Biochemist: The target is a PIN domain-containing protein from Capnocytophaga, possibly just one domain of it, and the binder is a nanobody of 113 residues.

The target sequence is MRYLLDTNIILILFQGREKEIRKEIAEILENEKNKFFASIISLNEIIQLYRKKKIKGIDYDRYDTPLKFLKSIITQLPLITYLPFEEKHSLKVATLNFVPKHKDPNDLAIIAHAMSKKMTIISTDDLFPAYQKQGAKVIHNKR

The starting nanobody is QVQLVESGGGLVQPGRSLRLSCAASGYTVSGKFTAWYRQAPGKQRELVASIIGEFRTNYADSVKGRFTISRDNGKNTVYLQMNSLKPEDTAVYYCNVFFGGYWGQGTQVTVSS

Co-folded model of the target and the binder:
Amino acid sequence: MRYLLDTNIILILFQGREKEIRKEIAEILENEKNKFFASIISLNEIIQLYRKKKIKGIDYDRYDTPLKFLKSIITQLPLITYLPFEEKHSLKVATLNFVPKHKDPNDLAIIAHAMSKKMTIISTDDLFPAYQKQGAKVIHNKR
Amino acid sequence: QVQLVESGGGLVQPGRSLRLSCAASGYTVSGKFTAWYRQAPGKQRELVASIIGEFRTNYADSVKGRFTISRDNGKNTVYLQMNSLKPEDTAVYYCNVFFGGYWGQGTQVTVSS
Repeated sequence: MRYLLDTNIILILFQGREKEIRKEIAEILENEKNKFFASIISLNEIIQLYRKKKIKGIDYDRYDTPLKFLKSIITQLPLITYLPFEEKHSLKVATLNFVPKHKDPNDLAIIAHAMSKKMTIISTDDLFPAYQKQGAKVIHNKR
Repeated sequence: QVQLVESGGGLVQPGRSLRLSCAASGYTVSGKFTAWYRQAPGKQRELVASIIGEFRTNYADSVKGRFTISRDNGKNTVYLQMNSLKPEDTAVYYCNVFFGGYWGQGTQVTVSS
């Protein structure tokens, strides 16, 4: 199975916050037959969160530039392949509608990217399952 | 509490072999992703080898054919067999588990004549 990880899942894995991953999802992550991907959009989102100092539990003295931080995420999570975001993925975004109470354009782009690649999304966001009516496949890490 | 303890490093001459061990406690390695990374002075930490499940291994191109990752589930231990060592293999070697984001303290390998 091919899975696309959302931005928060990437951060959870990088920081070793394993208690925040449900057992069923932990089993998916540790199955050798599964392959893991992320949108390049998630890397840009991580940079934005870093610059706003919104990533809790990070040693900003050790990771003293956004580039150093991003390189560390990429090198320390080697099972994740980052997918380029192309024109066809933007066209896919244009076919989607936000579900009620959802406004984040990065999330919509990540959902469109996963749908275009025919990948199941692993996400912590409570609003992502509502996109299944529009054809997304979502495994929700409910909190 | 997860603990990873690396051992087996040392000073060796080029062409010799070393076997690194990573003994895990508080974390079961059977079937799970584990990896060896290395960091030479002034360089970024790089993946050397990884194993997930029973047979899925991956190696950096620079070590392919010379290094072998393996696991003893009975001892809850991961190994790195390093053959035909070269000076460019000189680094601190770290054991890592995917979920924990947890690193051992590392073991020094120095390959020098």

Which site are we looking at?

Structural biologist: A patch of helices, loops and some strand, where hydrophobic target residues such as L13, L29 and L79 lie among polar ones such as E18, E30 and Q76. Numbering runs sequentially along each chain, with no antibody scheme. Every structure and binding effect here is computed, and none is measured. The starting nanobody has no reliable pose.

Biochemist: Each variant is compared with the parent sequence, the best design so far. What does R56L in the binder's CDR2 do?

Structural biologist: It is predicted to weaken binding. A long, charged side chain becomes a hydrophobic one, but neither version docks convincingly, so contacts cannot explain why. R56 stays.

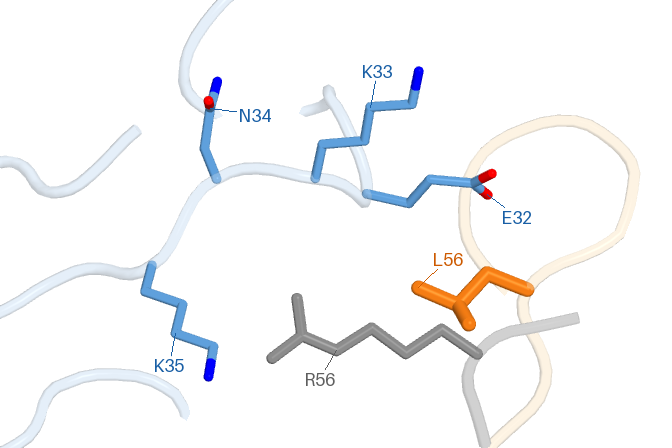
R56L near target E32, K33, N34 and K35, with the old side chain gray, the new one orange and target residues blue. Only one of the repeated predictions is pictured each time, with dashes for its possible hydrogen bonds; the description keeps to bonds found in a majority of the models.

Biochemist: What about F99D with G101D, in CDR3?

Structural biologist: The predicted effect is negative. The loop loses an aromatic ring and a flexible glycine and gains two negative charges. With the pose still uncertain, I cannot blame either swap, and neither is kept.

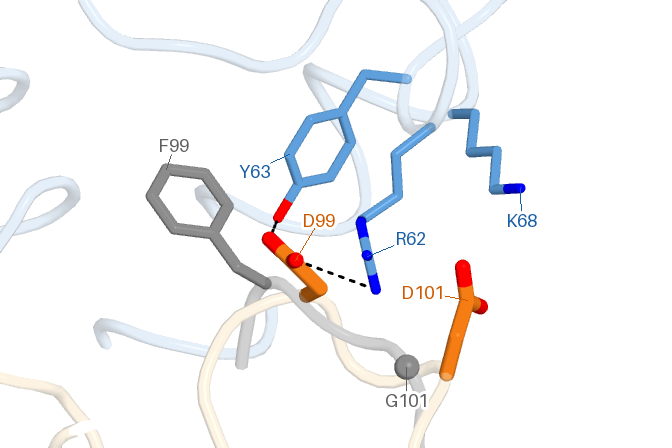
F99D and G101D near target R62, Y63 and K68, with the old binder laid onto the new pose.

Biochemist: And I52F, in CDR2?

Structural biologist: That is predicted to strengthen binding greatly. A defined pose appears, with F52 lying against target E30, N31, E32 and L79. A flat ring can cover both a leucine and the nonpolar parts of polar residues, which may be what settles the nanobody. This variant becomes the parent sequence.

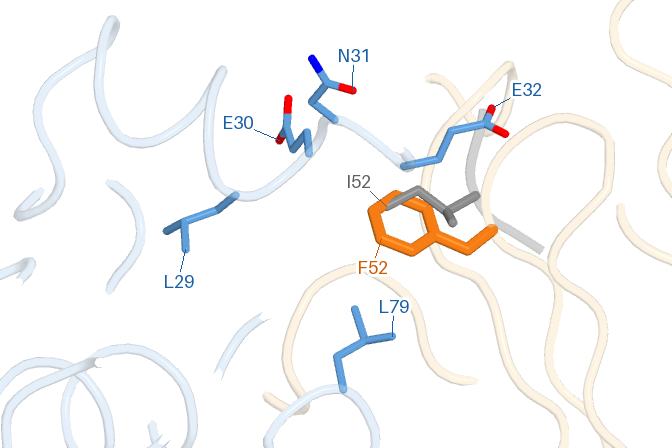
I52F with target L29, E30, N31, E32 and L79.

Biochemist: How does G53D in CDR2 fare together with F98L in CDR3?

Structural biologist: The predicted effect is strongly negative. In the parent sequence, G53 grazes target E32 and F98 rests on target L29; the variant has no dependable pose. Aspartate might repel E32, or leucine might fill the space less well, but the two cannot be separated. Both are dropped.

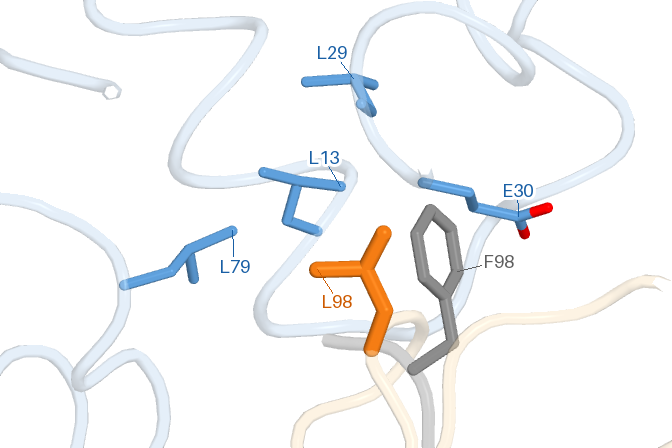
F98L with target L13, L29, E30 and L79.

Biochemist: What happens with F33W, in CDR1?

Structural biologist: It is predicted to weaken binding sharply. Binder F33 sits against target P78 and L79, and with tryptophan the docking becomes uncertain. Perhaps the larger ring system does not fit there. F33 remains.

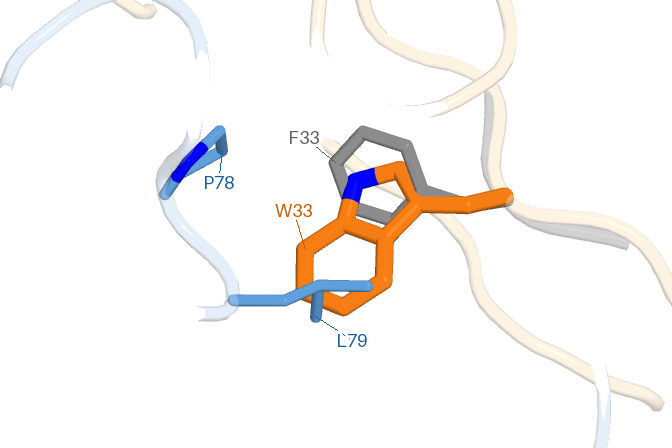
F33W beside target P78 and L79, with the variant laid onto the earlier design's pose.

Biochemist: Take F52P with F55L, both in CDR2.

Structural biologist: A large negative effect is predicted, and the defined pose disappears. Proline removes the ring that covered target E30 through E32 and L79, and it constrains the backbone. F55 had no lasting target contact, so I suspect position 52, though this pair does not prove it. Neither swap is retained.

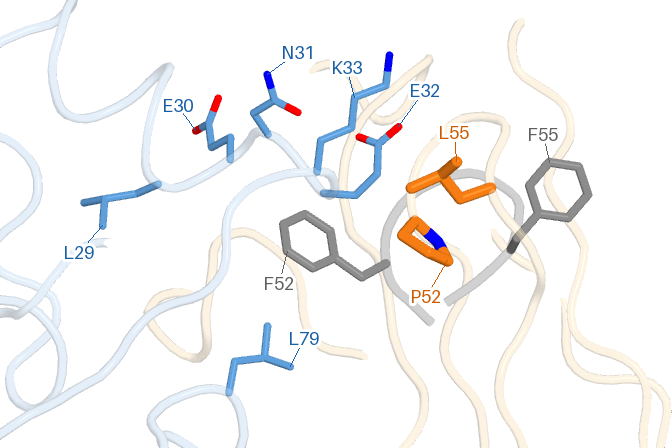
F52P and F55L with target L29, E30, N31, E32, K33 and L79.

Biochemist: And G53L in CDR2 with F99L in CDR3?

Structural biologist: Together they are predicted to weaken binding substantially. G53 was just brushing target E32, F99 lay against target L13 and L29, and the variant cannot be placed reliably. Crowding at 53 or reduced hydrophobic coverage at 99 could be responsible. The parent sequence stands.

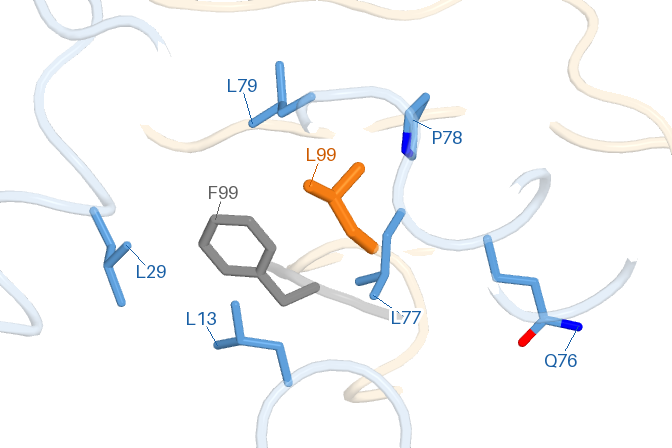
F99L near target L13, L29 and Q76 through L79, with the variant laid onto the earlier design's pose.

Biochemist: What does F52L do alone?

Structural biologist: Its predicted effect is strongly negative. Leucine, like the original isoleucine, gives no clear pose, whereas phenylalanine lies across target E30 through E32 and L79. Hydrophobicity alone seems insufficient, and the ring's shape probably matters. F52 stays.

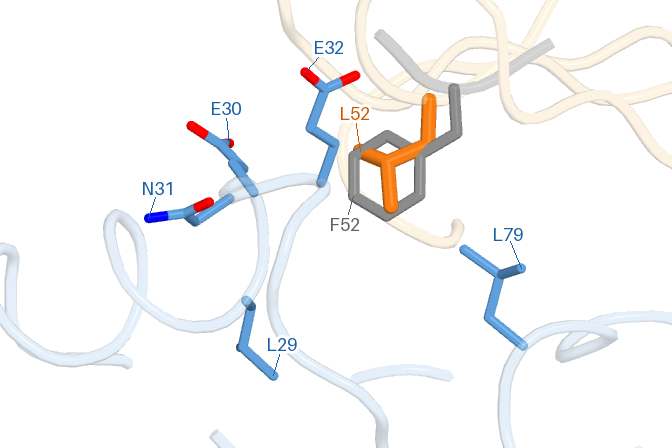
F52L with target L29, E30, N31, E32 and L79.

Biochemist: How about E54N with R56Y, in CDR2?

Structural biologist: They are predicted to weaken binding by a wide margin. E54 had only a glancing contact with target E32, but R56 hydrogen-bonded to the backbone of target E32 and N34. Tyrosine cannot reproduce arginine's array of donors, which might explain why the pose dissolves, although E54N may contribute. Both are discarded.

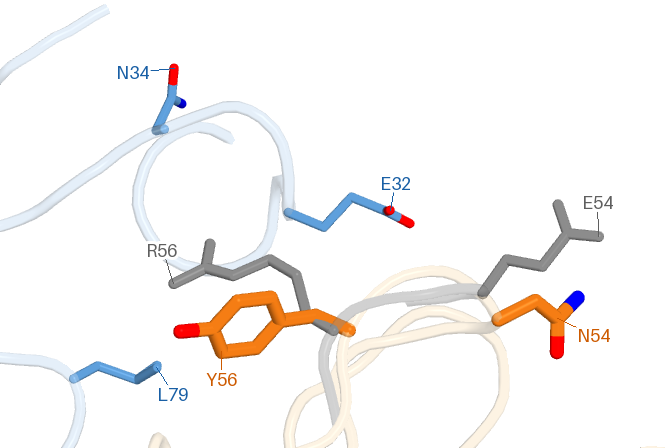
R56Y and E54N near target E32, N34 and L79, with the variant laid onto the earlier design's pose.

Biochemist: And F98Y, in CDR3?

Structural biologist: The predicted effect is large and negative. F98 leaned on target L29, and adding a hydroxyl leaves no trustworthy pose. Burying that polar group in hydrophobic surroundings without a partner could be costly. The swap is not kept.

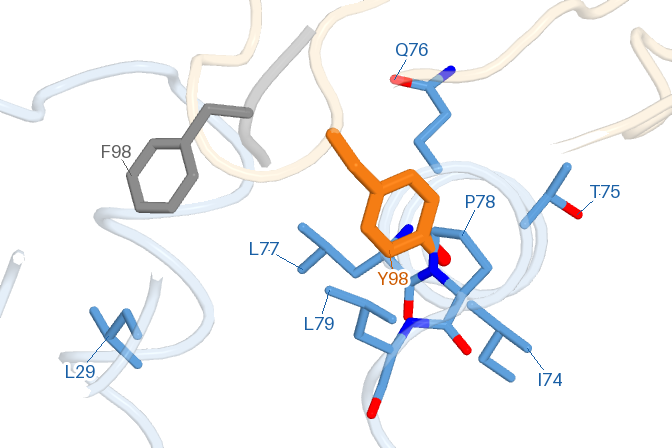
F98Y near target L29 and I74 through L79, with the variant laid onto the earlier design's pose.

Biochemist: What about F52Y, in CDR2?

Structural biologist: It is predicted to weaken binding markedly. The nanobody still docks: Y52 touches target E32 and L79 and hydrogen-bonds to the backbone of N31 and E32, but loses phenylalanine's packing against E30 and N31. The contacts do not readily explain so large a drop, though new hydrogen bonds need not repay lost packing and displaced water. We keep F52.

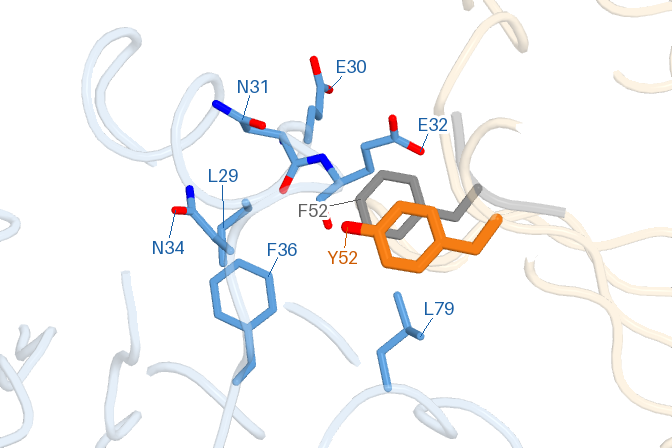
F52Y with target L29, E30, N31, E32, N34, F36 and L79.

Biochemist: How do F99W and Y102H do, both in CDR3?

Structural biologist: The pair is predicted to strengthen binding. F99 touched target L13 and L29, while W99 touches only L13. H102 preserves tyrosine's packing and hydrogen bond with target E18, and adds contact with G16, including a hydrogen bond to its backbone. The compact, polar ring may suit that spot, but neither swap can be credited alone. Both enter the parent sequence.

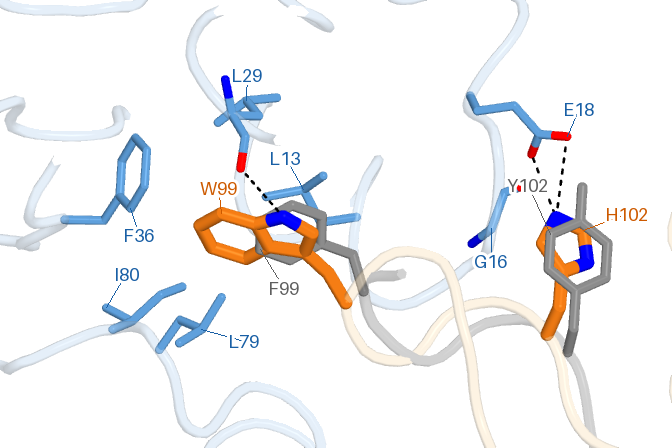
F99W and Y102H with target L13, G16, E18, L29, F36, L79 and I80.

Biochemist: And V29I in CDR1 with F98W in CDR3?

Structural biologist: The predicted effect is positive. Binder position 29 makes no consistent target contact either way. F98 touched only target L13 in the parent sequence, whereas W98 reaches L13, L29, L77, L79 and I80 and hydrogen-bonds to the backbone of target L29. Tryptophan offers a broad nonpolar face plus a donor, which plausibly suits this cluster.

Other contacts shift too. Binder W99 gains target I21 and a hydrogen bond to E30, binder Y37 moves its hydrogen bond from the backbone of target T75 to that of Q76, and H102 lets go of G16. Both swaps carry forward, with the credit unresolved.

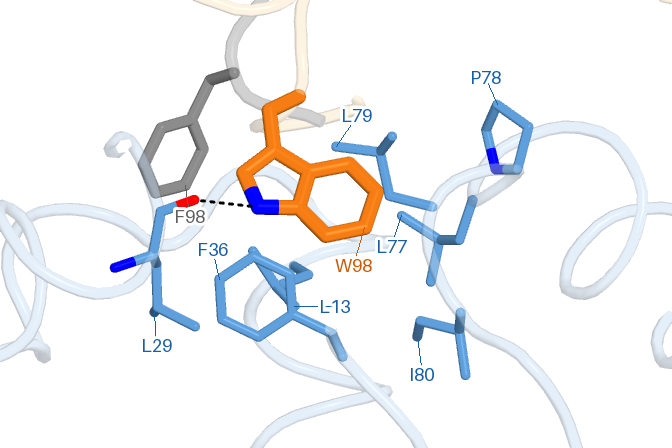
F98W with target L13, L29, F36, L77, P78, L79 and I80.

Biochemist: What if W98F is made while binder I29 stays?

Structural biologist: That is predicted to weaken binding. F98 contacts target L13 and E18, giving up the rest of the hydrophobic cluster and the backbone bond to L29. Binder W99 picks up that bond and target L5 but loses packing against E18 and I21, and Y37 returns to target T75. This isolates tryptophan's advantage over phenylalanine in this background, so W98 stays.

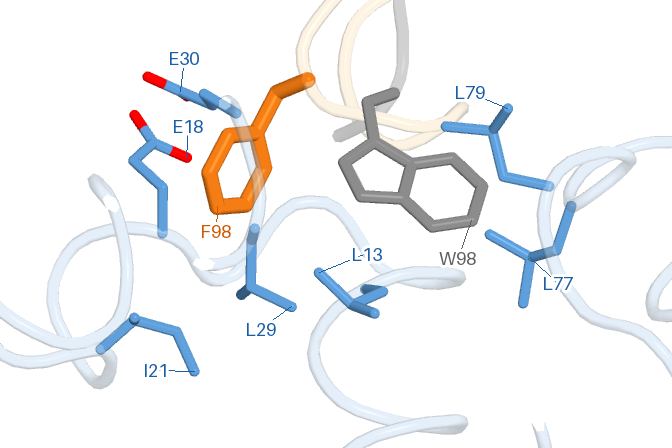
W98F with target L13, E18, I21, L29, E30, L77 and L79.

Biochemist: And W98M?

Structural biologist: The predicted effect is about neutral. M98 retains target L13 and L29 but lacks the backbone hydrogen bond and the contacts with L77, L79 and I80, so those appear dispensable. Reaching both L13 and L29 may matter more, which flexible methionine does and phenylalanine in this background does not. The parent sequence is unchanged.

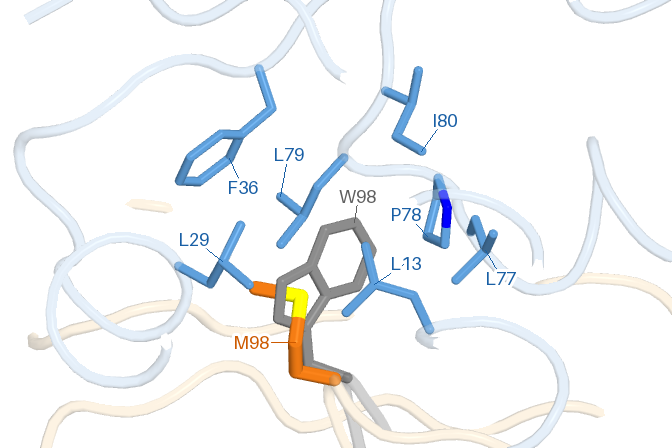
W98M with target L13, L29, F36, L77, P78, L79 and I80.

Biochemist: Which design is best overall?

Structural biologist: The one carrying V29I, I52F, F98W, F99W and Y102H. It has a confidently modelled interface and is predicted to bind far more strongly than the start.

Its sequence is QVQLVESGGGLVQPGRSLRLSCAASGYTISGKFTAWYRQAPGKQRELVASIFGEFRTNYADSVKGRFTISRDNGKNTVYLQMNSLKPEDTAVYYCNVWWGGHWGQGTQVTVSS

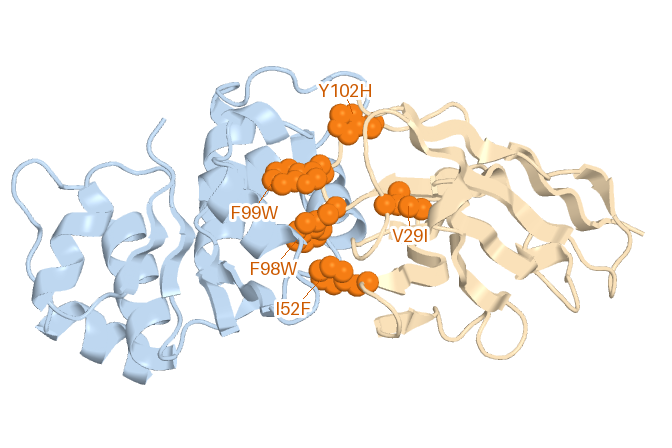
The whole final complex, with the target pale blue, the binder pale orange and side chains that differ from the start as orange spheres.

Biochemist: So what does this target want from a binder?

Structural biologist: The predictions favor phenylalanine at binder position 52, against target E30 through E32 and L79, and at 33, against P78 and L79. At 98 they favor tryptophan or methionine reaching target L13 and L29. Beside it, W99 covers target L13, E18, I21, A26 and L29 and hydrogen-bonds to E30, while H102 bonds to E18, though their benefit is only established as a pair.

Polar contacts surround that core in the model. Binder K32 forms a salt bridge with target E30, R56 bonds to the backbone of E32 and N34, and framework Y37 to that of Q76. The backbones of binder G53 and E54 bond to target E32, and that of G100 to L13 and G16.

The predictions argue against aliphatic side chains at 52, tyrosine at 52 or 98, and tryptophan at 33. Replacing G53, or R56 in the docked design, also looks risky, although that evidence comes from paired swaps. Close fit to the target's leucines appears to count for more than added bulk or extra hydrogen bonds.